Student: Which surface of the Trk system potassium uptake protein TrkA from Cyanophyceae does this 93-residue minibinder cover? These are the sequences I have.

Target: MRVIIIGSDKLAYFLGRQFASKGYRLTIITPDEKQAVMLSRKVKGTIISGDGSNPAVLEDAGAYSADAILALTSQDQDNLVACQVAQQIYGVPRTVALVNDPENKEVFQKLGVSVAFSATEILGSLIEQEADEQDIRNLISIAHGEVTVTEITLQEDSPAVGQTPAELNLKGAAISCVVRSNQVLLPQNWSRLRAGDQIILVSESDQCAAAQRTIMGEEH
Starting binder: DVEDVFEFLIDLNDIAFDAVIGNRDGVDEQKAFIKAIFKFIKYFREADRNGKVDDDDVIRFFKKLAEFIGFPDKDGADEVLEAYREFRRRRRR

Here is the predicted structure of the unmutated complex.
Amino acid sequence: MRVIIIGSDKLAYFLGRQFASKGYRLTIITPDEKQAVMLSRKVKGTIISGDGSNPAVLEDAGAYSADAILALTSQDQDNLVACQVAQQIYGVPRTVALVNDPENKEVFQKLGVSVAFSATEILGSLIEQEADEQDIRNLISIAHGEVTVTEITLQEDSPAVGQTPAELNLKGAAISCVVRSNQVLLPQNWSRLRAGDQIILVSESDQCAAAQRTIMGEEH
Amino acid sequence: DVEDVFEFLIDLNDIAFDAVIGNRDGVDEQKAFIKAIFKFIKYFREADRNGKVDDDDVIRFFKKLAEFIGFPDKDGADEVLEAYREFRRRRRR
């Protein structure tokens, strides 16, 4: 799989590391030559300094054979045009764009960007989750939604407090780890669960609610 | 309404993109066009929320949009205005 990332700095670096670790053929286009030098030291792949919306730069990055483009710059018009050029001139089948101003998201969608996401909306949701003090967070669904990974923060009145994970007899679900005081406790170090422990629960999605009730009690 | 404006902007973008990108040096012009679309949509939503935006206001905004970006081979303000008027006639049917 060949992926072109357009961006500078933190997000391009993080995703570049993730895709390289998966064995993807990676090209990063960044407008800043200092960032290009830094990225070339830290990320396995081809690094190009240039404007990712420019056809010549995209061609040099291998856009004719790319499976996806990720346009992640701080300028919404640059991201949208890069996706337009990649899709319409070079036939890139998947165009993904960061939308810096949420009000622009609908324009991206209507002008044919395959996936448009707003950093403000995503970060706002994550911040709200931390500020809202919710005891249960659905972290991810996998296997077409058949498996759910959930983070549960135990309260003083949670039935699981004072029990070991084995005593809970969860059906279709398993505790994968316990986080206490910002440290991951592996199964051999599990003892009685305490209020404030964060449990990472892996469950069949149709068993998730029942497992949560066993751990947290009635309606939290 | 906002959906009608989006449908017109999609049609206009298809024409502008083909004309601008075919020049190979037209990427900056396409960016300017997209930036103007962002600004126009934001302004249109704000005006629509706070009061009525009549047909003359919409025509004035499209005229400014065409003047801001210019079509690559000529002044396109009157052409954009005529295209919008034609688009509105089709919408009445």
């Amino acid at each position: 799989m060949r992926v072109i990332i357009i961006g500078s700095d933190k997000l391009a670096y993080f995703l570049g590391r993730q895709f390289a670790s998966k064995g993807y053929r990676l090209t990063i286009i960044t407008p800043d030559e200092k960032q290009a030098v830094m990225l070339s030291r830290k990320v396995k792949g081809t690094i190009i300094s240039g404007d990712g919306s420019n056809p010549a730069v995209l061609e040099d990055a291998g856009a004719y054979s790319a499976d996806a483009i990720l346009a992640l710059t701080s300028q919404d018009q640059d991201n949208l045009v890069a996706c337009q050029v990649a899709q319409q001139i070079y036939g890139v089948p998947r165009t993904v764009a960061l939308v810096n101003d949420p009000e622009n998201k609908e324009v991206f969608q209507k002008l044919g960007v395959s996936v448009a996401f707003s950093a403000t909306e995503i970060l706002g949701s994550l911040i709200e989750q931390e500020a809202d003090e919710q005891d249960i967070r659905n972290l991810i669904s996998i296997a077409h939604g058949e498996v759910t990974v959930t983070e549960i923060t135990l309260q003083e009145d949670s039935p699981a407090v004072g029990q070991t994970p084995a005593e809970l007899n969860l059906k279709g679900a398993a505790i994968s780890c316990v986080v206490r005081s910002n440290q991951v406790l592996l199964p051999q170090n599990w003892s009685r669960l305490r209020a404030g422990d964060q449990i990472i629960l892996v469950s069949e999605s149709d068993q998730c609610a029942a497992a949560q009730r066993t751990i947290m009690g009635e309606e939290h | 309404d906002v959906e009608d404006v989006f449908e017109f902007l999609i049609d206009l973008n298809d024409i502008a993109f083909d004309a601008v990108i075919g020049n190979r040096d037209g990427v900056d012009e396409q960016k300017a066009f997209i930036k103007a679309i962002f600004k126009f949509i934001k302004y249109f939503r704000e005006a629509d929320r706070n009061g009525k935006v009549d047909d003359d206001d919409v025509i004035r905004f499209f005229k400014k949009l065409a003047e801001f970006i210019g079509f690559p081979d000529k002044d396109g303000a009157d052409e954009v205005l005529e295209a919008y008027r034609e688009f509105r006639r089709r919408r009445r049917r």

Tutor: Mostly two helical stretches of the target. One runs from D76 to I89, with L80, V81 and V85 among glutamines. The other, E103 to L111, mixes V107, F108 and L111 with charged E106 and K110. Acidic D51 and D101 sit in nearby loops, as do S53 and N54. The binder answers with its first two helices: F6, I10 and F17 on helix 1, and I34 and F38 on helix 2, supply much of the packing, while K31, K42 and R45 on helix 2 pair with target acids. The structures, and every verdict on binding I give, are computed from how a structure prediction model scores the interface; nothing here has been measured.

Student: Would I21L/Q30L/F38Q help or hurt the interaction with the target? In helix 1, I21 only grazes the target's I89. In helix 2, Q30 packs on V81 and hydrogen-bonds to Q84, and F38 packs on D76, Q77, L80, N104, V107 and F108.

Tutor: Hurt, and by a large margin, in the prediction. The model no longer settles on a reliable placement, so there are no new contacts to read. A likely factor is F38Q, which puts a polar side chain where an aromatic one met L80, V107 and F108, but three substitutions came together. The working design is still the starting one.

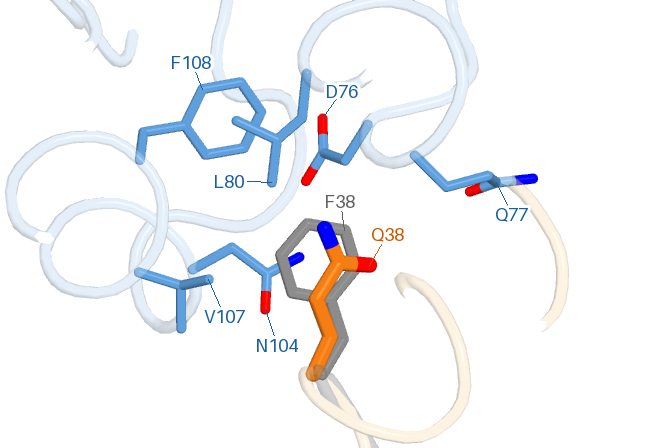
F38Q, with the old side chain in gray, the new one in orange and target residues D76, Q77, L80, N104, V107 and F108 in blue. Here and below, any dashes link polar atoms that lie close in one sampled model; the discussion ignores those that don't recur across predictions.

Student: I'm worried I10V/F17L/V27D/F38L might wreck binding. Should I be? I10 packs on the target's K110 and L111, F17 on Q84, V85 and Q88, and V27, in helix 2, on S53 and P55. F38 has the contacts I just listed.

Tutor: Yes, binding is predicted to worsen a great deal. Again no trustworthy placement emerges. V27D may contribute, since it adds a negative charge in a region that includes the target's D51. The mutant can't tell us which substitution matters most, and it is set aside.

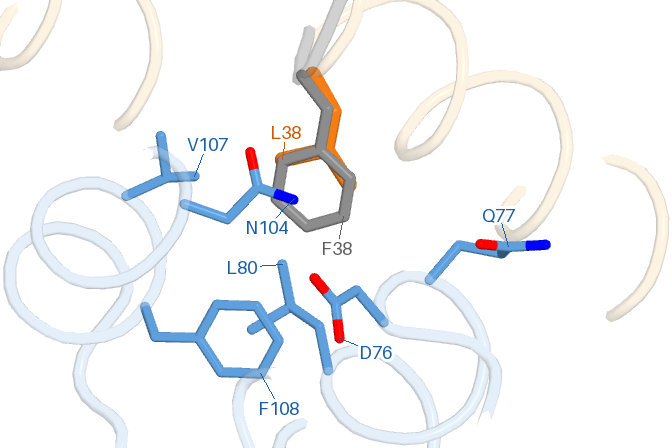
F38L beside target residues D76, Q77, L80, N104, V107 and F108.

Student: Suppose E3Q/I10V/N13I/V27Y were introduced into the binder. What would happen to its binding? E3 has no steady contact, N13 hydrogen-bonds to the target's Q84 and packs on L111, and I10 and V27 are as before.

Tutor: It would likely improve; the predicted gain is plain. Y27 now packs on S53, N54 and P55 and hydrogen-bonds to N54. I13 keeps L111 but gives up the bond to Q84, V10 holds the same contacts as I10, and Q3 just brushes E106 and K110. The larger, aromatic Y27 probably helps by reaching more of the loop, though its share can't be separated. All four substitutions join the working design.

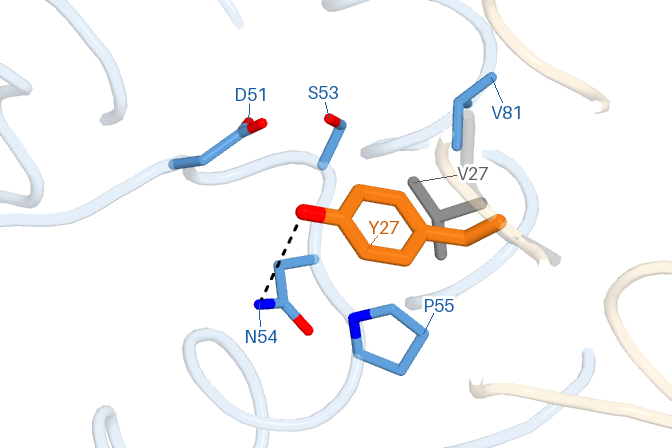
V27Y beside target residues D51, S53, N54, P55 and V81.

Student: Does F6I/D14R/D28R help or hurt? F6 packs on the target's E106, V107 and K110, D14 packs on L111, and D28 sits near D51, another negative charge.

Tutor: Helps, according to the prediction, and plainly. I6 keeps E106 and K110 but drops V107. R14 still packs on L111 and adds a hydrogen bond to the backbone of K110. R28 makes no steady contact, yet removing the like charge near D51 plausibly eases repulsion. All three carry forward.

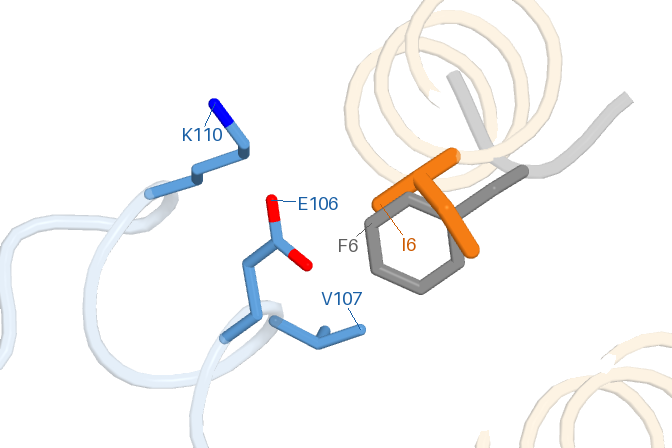
F6I beside target residues E106, V107 and K110.

Student: Would K35N/K42R/R45M/R49H help or hurt the interaction with the target? All four lie along helix 2. K35 packs on the target's Q77, K42 pairs with D101, R45 pairs with E106 and also holds E103, and R49 pairs with E103.

Tutor: Neither, really: predicted binding is about the same. N35 still packs on Q77 and R42 keeps the salt bridge to D101, as its matching charge would suggest. M45 packs on E103 but loses the pairing with E106, and H49 touches nothing steadily. So the salt bridges from R45 and R49 may not be decisive. The working design stays as it was.

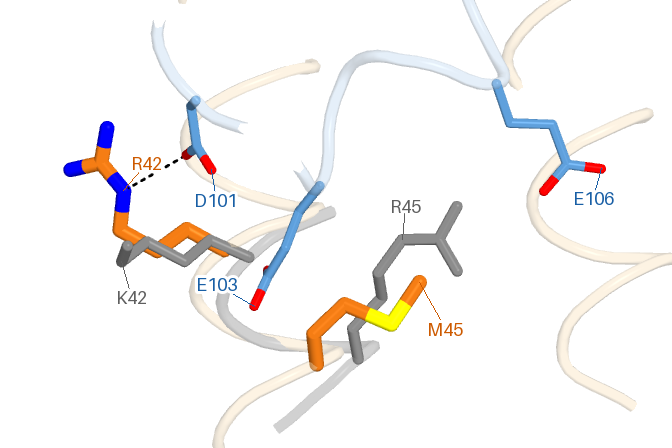
R45M and K42R beside target residues D101, E103 and E106.

Student: I'm worried D1M/E7D/Q30Y/I34V might wreck binding. Should I be? D1 is free of the target, E7 pairs with K110 and packs on it, Q30 is on V81 and Q84, and I34 packs on Q77 and L80.

Tutor: No, it seems to leave predicted binding alone. M1 still touches nothing. D7 keeps the salt bridge to K110 but lies near the like-charged E106. Y30 retains the hydrogen bond to Q84 and packs on V81 and Q84, while the smaller V34 loses L80. Gains and losses may roughly cancel. Nothing is carried forward.

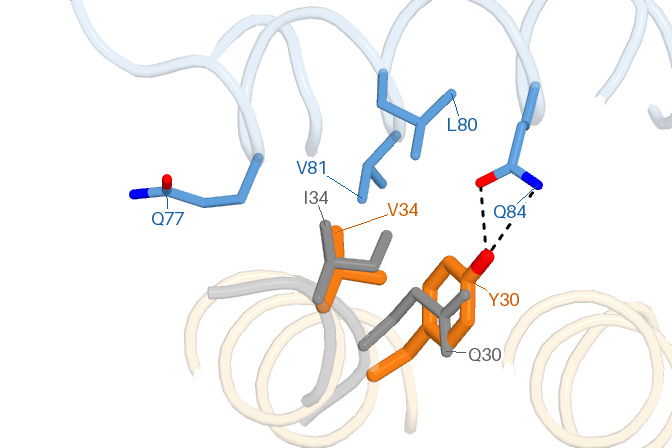
I34V and Q30Y beside target residues Q77, L80, V81 and Q84.

Student: Suppose V10A/F17L/I21V were introduced into the binder. What would happen to its binding? All three are in helix 1: V10 packs on the target's V107, K110 and L111, F17 on Q84, V85, Q88 and I89, and I21 on I89.

Tutor: Probably little change at all, by the prediction. A10 only skims its old neighbours, L17 moves to L80, V81 and Q84, and V21 covers Q88 and I89. All three remain nonpolar, which may be why the mutant holds up. It doesn't replace the working design.

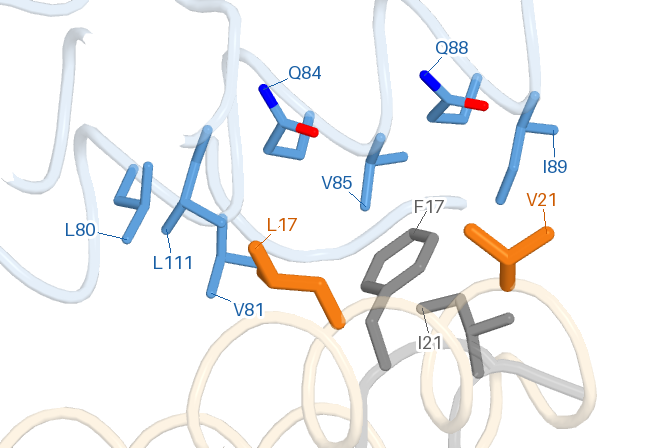
F17L and I21V beside target residues L80, V81, Q84, V85, Q88, I89 and L111.

Student: Does Y27L/Q30V/F38S help or hurt? Y27 holds the target's S53, N54 and P55, Q30 holds V81 and Q84, and F38 packs on D76, Q77, N104, V107 and F108.

Tutor: Hurts, and the predicted loss is large. L27 packs on P55 and V85 without the bond to N54, V30 has no steady contact, and S38 only hydrogen-bonds to N104. Serine is too small and polar to replace the packing of F38, which probably accounts for part of the loss. The mutant is dropped.

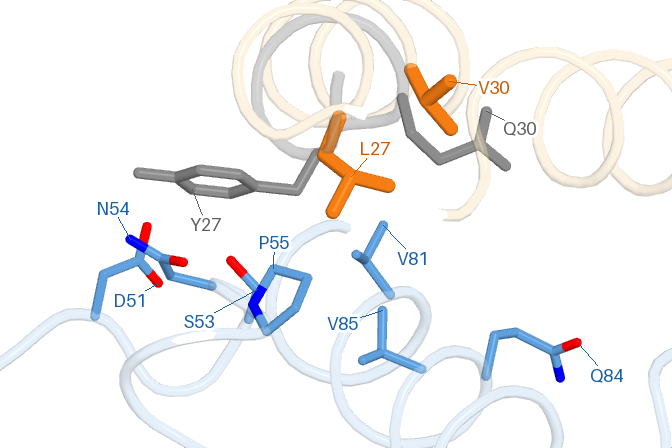
Y27L and Q30V beside target residues D51, S53, N54, P55, V81, Q84 and V85.

Student: Would Q3K/R14E/F17Q help or hurt the interaction with the target? In helix 1, Q3 now hydrogen-bonds to E106, R14 bonds to the backbone of K110 and packs on L111, and F17 covers Q84, V85, Q88 and I89.

Tutor: Hurt, by a plain margin in the prediction. K3 makes no steady contact, and E14 keeps only L111. Q17 packs on Q84 and hydrogen-bonds to Q88 but loses V85 and I89, a poor trade, I'd infer, for a polar side chain facing nonpolar ones. The working design is unchanged.

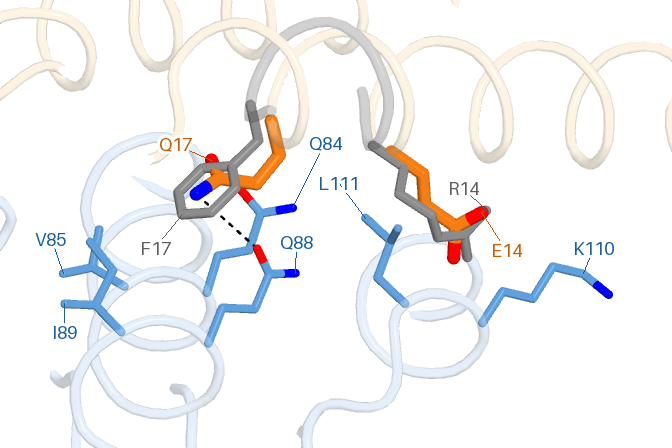
F17Q and R14E beside target residues Q84, V85, Q88, I89, K110 and L111.

Student: I'm worried I6V/I21N/Y27K might wreck binding. Should I be? I6 packs on the target's E106 and K110, I21 on I89, and Y27 on S53, N54 and P55, with its bond to N54.

Tutor: Yes, binding is predicted to worsen severely. The model finds no dependable placement, so the new contacts are unknown. I21N puts a polar group against nonpolar I89, one possible cause among three. None of it is kept.

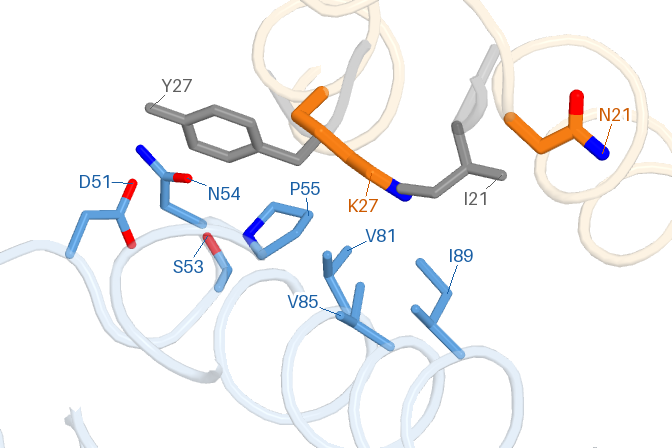
Y27K and I21N beside target residues D51, S53, N54, P55, V81, V85 and I89.

Student: Suppose Q3H/V10Y/K35Y were introduced into the binder. What would happen to its binding? Q3 bonds to the target's E106, V10 packs on V107, K110 and L111, and K35 packs on Q77.

Tutor: It would probably weaken a lot, by the prediction. H3 loses its bond, while Y35 still packs on Q77. Y10 gains a hydrogen bond to E106 but gives up L111, and nearby I6 loses its hold on E106. The bulk of Y10 may be crowding this spot. The working design stands.

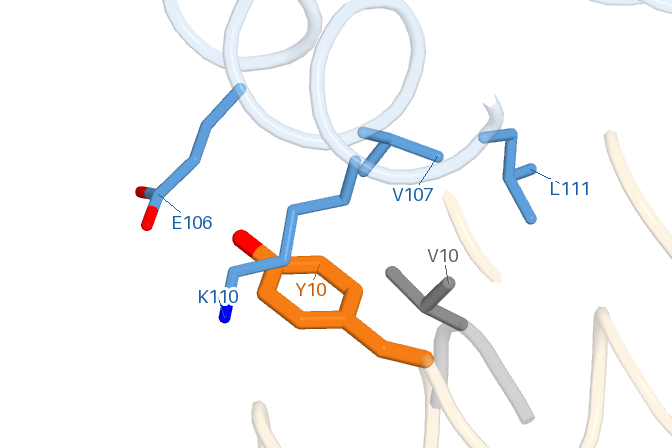
V10Y beside target residues E106, V107, K110 and L111.

Student: Does Q3A/K52E/E79R help or hurt? Q3 bonds to the target's E106. K52, in a loop, and E79, in helix 4, touch nothing on the target.

Tutor: Helps, in the prediction, and plainly. Yet A3, E52 and R79 all lack steady target contacts, and the bond to E106 is gone. The contacts don't explain the gain. All three substitutions enter the working design.

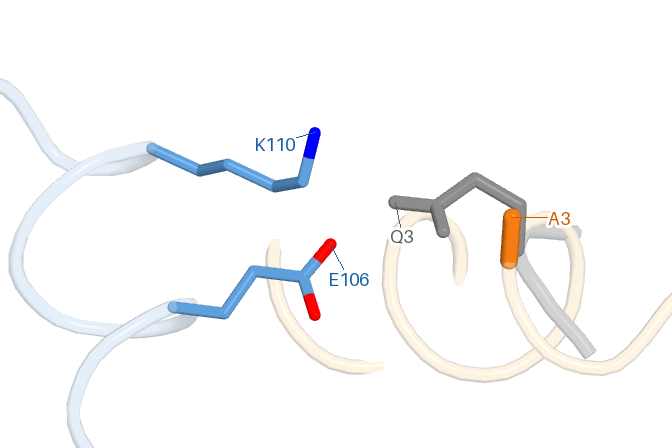
Q3A beside target residues E106 and K110.

Student: Would A3Q/Q30Y/D57A help or hurt the interaction with the target? A3 and the loop residue D57 make no contact, and Q30 is still on V81 and Q84.

Tutor: Hurt; predicted binding is plainly worse. Q3 regains its bond to E106, and Y30 packs on V81 and Q84 and keeps its bond to Q84. A57 touches nothing. Some packing by E7, R14 and F17 disappears, but why is unclear. The working design keeps A3.

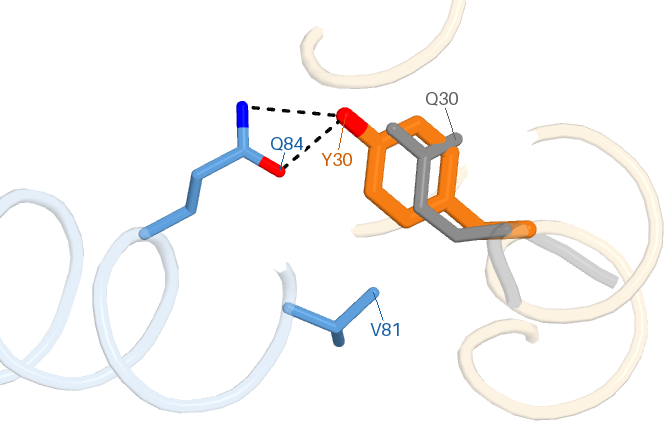
Q30Y beside target residues V81 and Q84.

Student: I'm worried I6L/I13A/F17Y might wreck binding. Should I be? I6 packs on the target's E106, I13 on L111, and F17 on Q84, V85, Q88 and I89.

Tutor: Yes, binding is predicted to worsen by a large amount. L6 hardly meets E106, and A13 still packs on L111 with a smaller side chain. Y17 keeps Q84 and Q88 but loses V85 and I89; its added polar hydroxyl may suit that nonpolar pair poorly. This mutant is discarded.

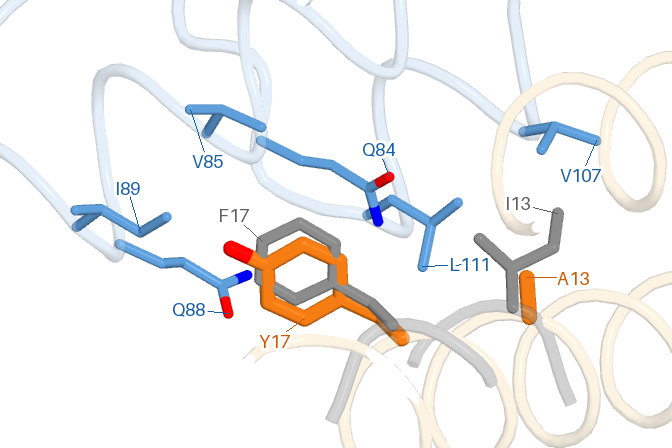
F17Y and I13A beside target residues Q84, V85, Q88, I89, V107 and L111.

Student: Suppose I6K/R14Y/F17H/R49K were introduced into the binder. What would happen to its binding? I6 is on E106, R14 on K110 and L111, F17 on its four residues, and R49 pairs with E103.

Tutor: It would probably weaken greatly, by the prediction. K6 forms salt bridges with E103 and E106, but Y14 keeps only L111, K49 has no steady contact, and the salt bridges of K42 and R45 vanish. H17 merely hydrogen-bonds to Q88, so a more polar ring seems not to replace F17's packing. The working design stays put.

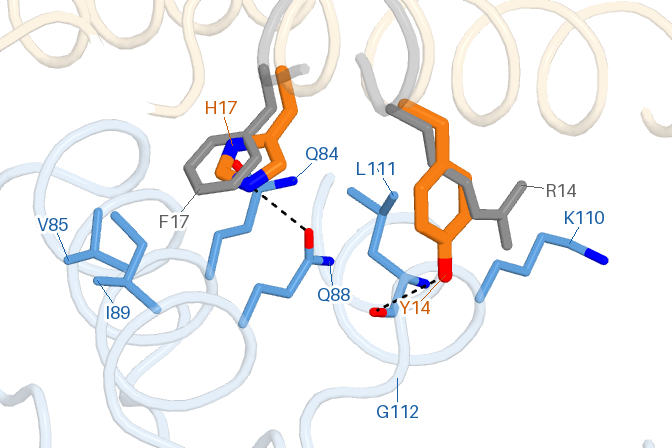
F17H and R14Y beside target residues Q84, V85, Q88, I89, K110, L111 and G112.

Student: Does V10F/R14Y/F38L/I41V help or hurt? V10, R14 and F38 have their usual contacts, and I41, in helix 2, just grazes the target's E103, N104 and V107.

Tutor: Hurts, with a large predicted loss. F10 packs on E106, V107 and K110 but not L111, Y14 loses its bond to the K110 backbone, and V41 touches nothing steadily. L38 keeps much of the old packing but loses F108, perhaps because it is smaller and lacks a ring. None of these substitutions is adopted.

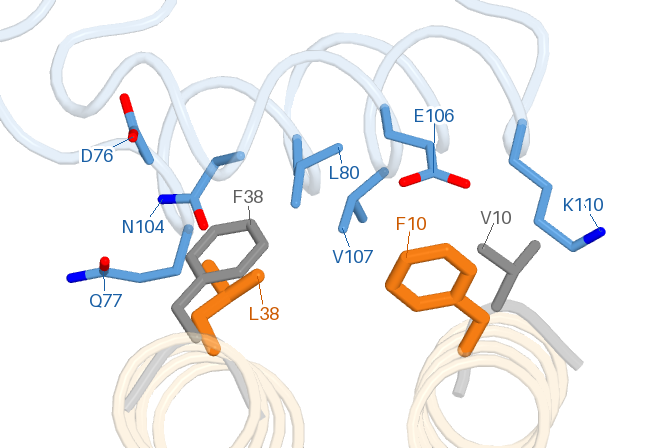
F38L and V10F beside target residues D76, Q77, L80, N104, E106, V107 and K110.

Student: Would E7Y/K31L/K42R help or hurt the interaction with the target? E7 pairs with K110, K42 pairs with D101, and K31 pairs with D51 and D78, bonds to S53, and packs on Q77 and V81.

Tutor: Hurt, and heavily, in the prediction. The whole binder shifts on the target. Y7 still packs on K110 without the salt bridge, and R42 keeps D101. L31 packs on P55 and V81, but having no charge it cannot pair with D51 and D78, a likely part of the loss. The working design is unchanged.

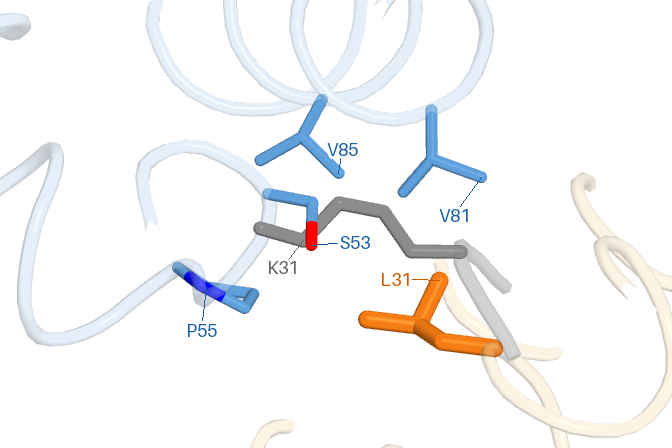
K31L, with the old binder laid onto the new pose, beside target residues S53, P55, V81 and V85.

Student: So which design is the best overall?

Tutor: The one that took in Q3A/K52E/E79R. Relative to the start it carries E3A/F6I/I10V/N13I/D14R/V27Y/D28R/K52E/E79R, and its predicted binding is far stronger.

Final binder: DVADVIEFLVDLIRIAFDAVIGNRDGYREQKAFIKAIFKFIKYFREADRNGEVDDDDVIRFFKKLAEFIGFPDKDGADRVLEAYREFRRRRRR

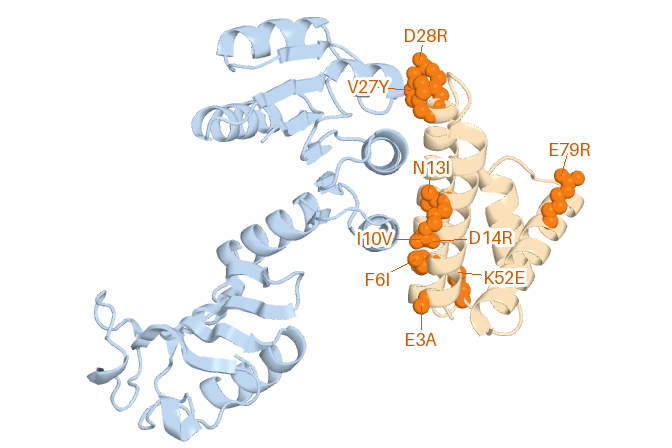
The whole final complex, with the target in pale blue, the binder in pale orange and side chains that differ from the start as orange spheres.

Student: What does this target want from a binder, then?

Tutor: The predictions favor a nonpolar helix 1 against V85, I89, V107 and L111. Position 17 favors a nonpolar side chain: phenylalanine is the working choice, leucine was tolerated in one mutant, and glutamine, tyrosine and histidine all appeared in losing ones. Position 10 favors something small, since both aromatic replacements came with large losses. On helix 2, keep F38; glutamine, serine and leucine there all accompanied large losses.

Around the loop, they favor Y27 for S53, N54 and P55, and a positive K31 for D51 and D78. Position 30 does best with a side chain that can hydrogen-bond to Q84. A positive charge at 42 suits D101, while R45 and R49 look more replaceable.

Avoid polar groups facing the nonpolar patches, negative charge near D51, and bulk at position 10. Hold these lessons loosely: the substitutions always came in groups, so no position was tested alone, and whether any of these designs really binds is unknown.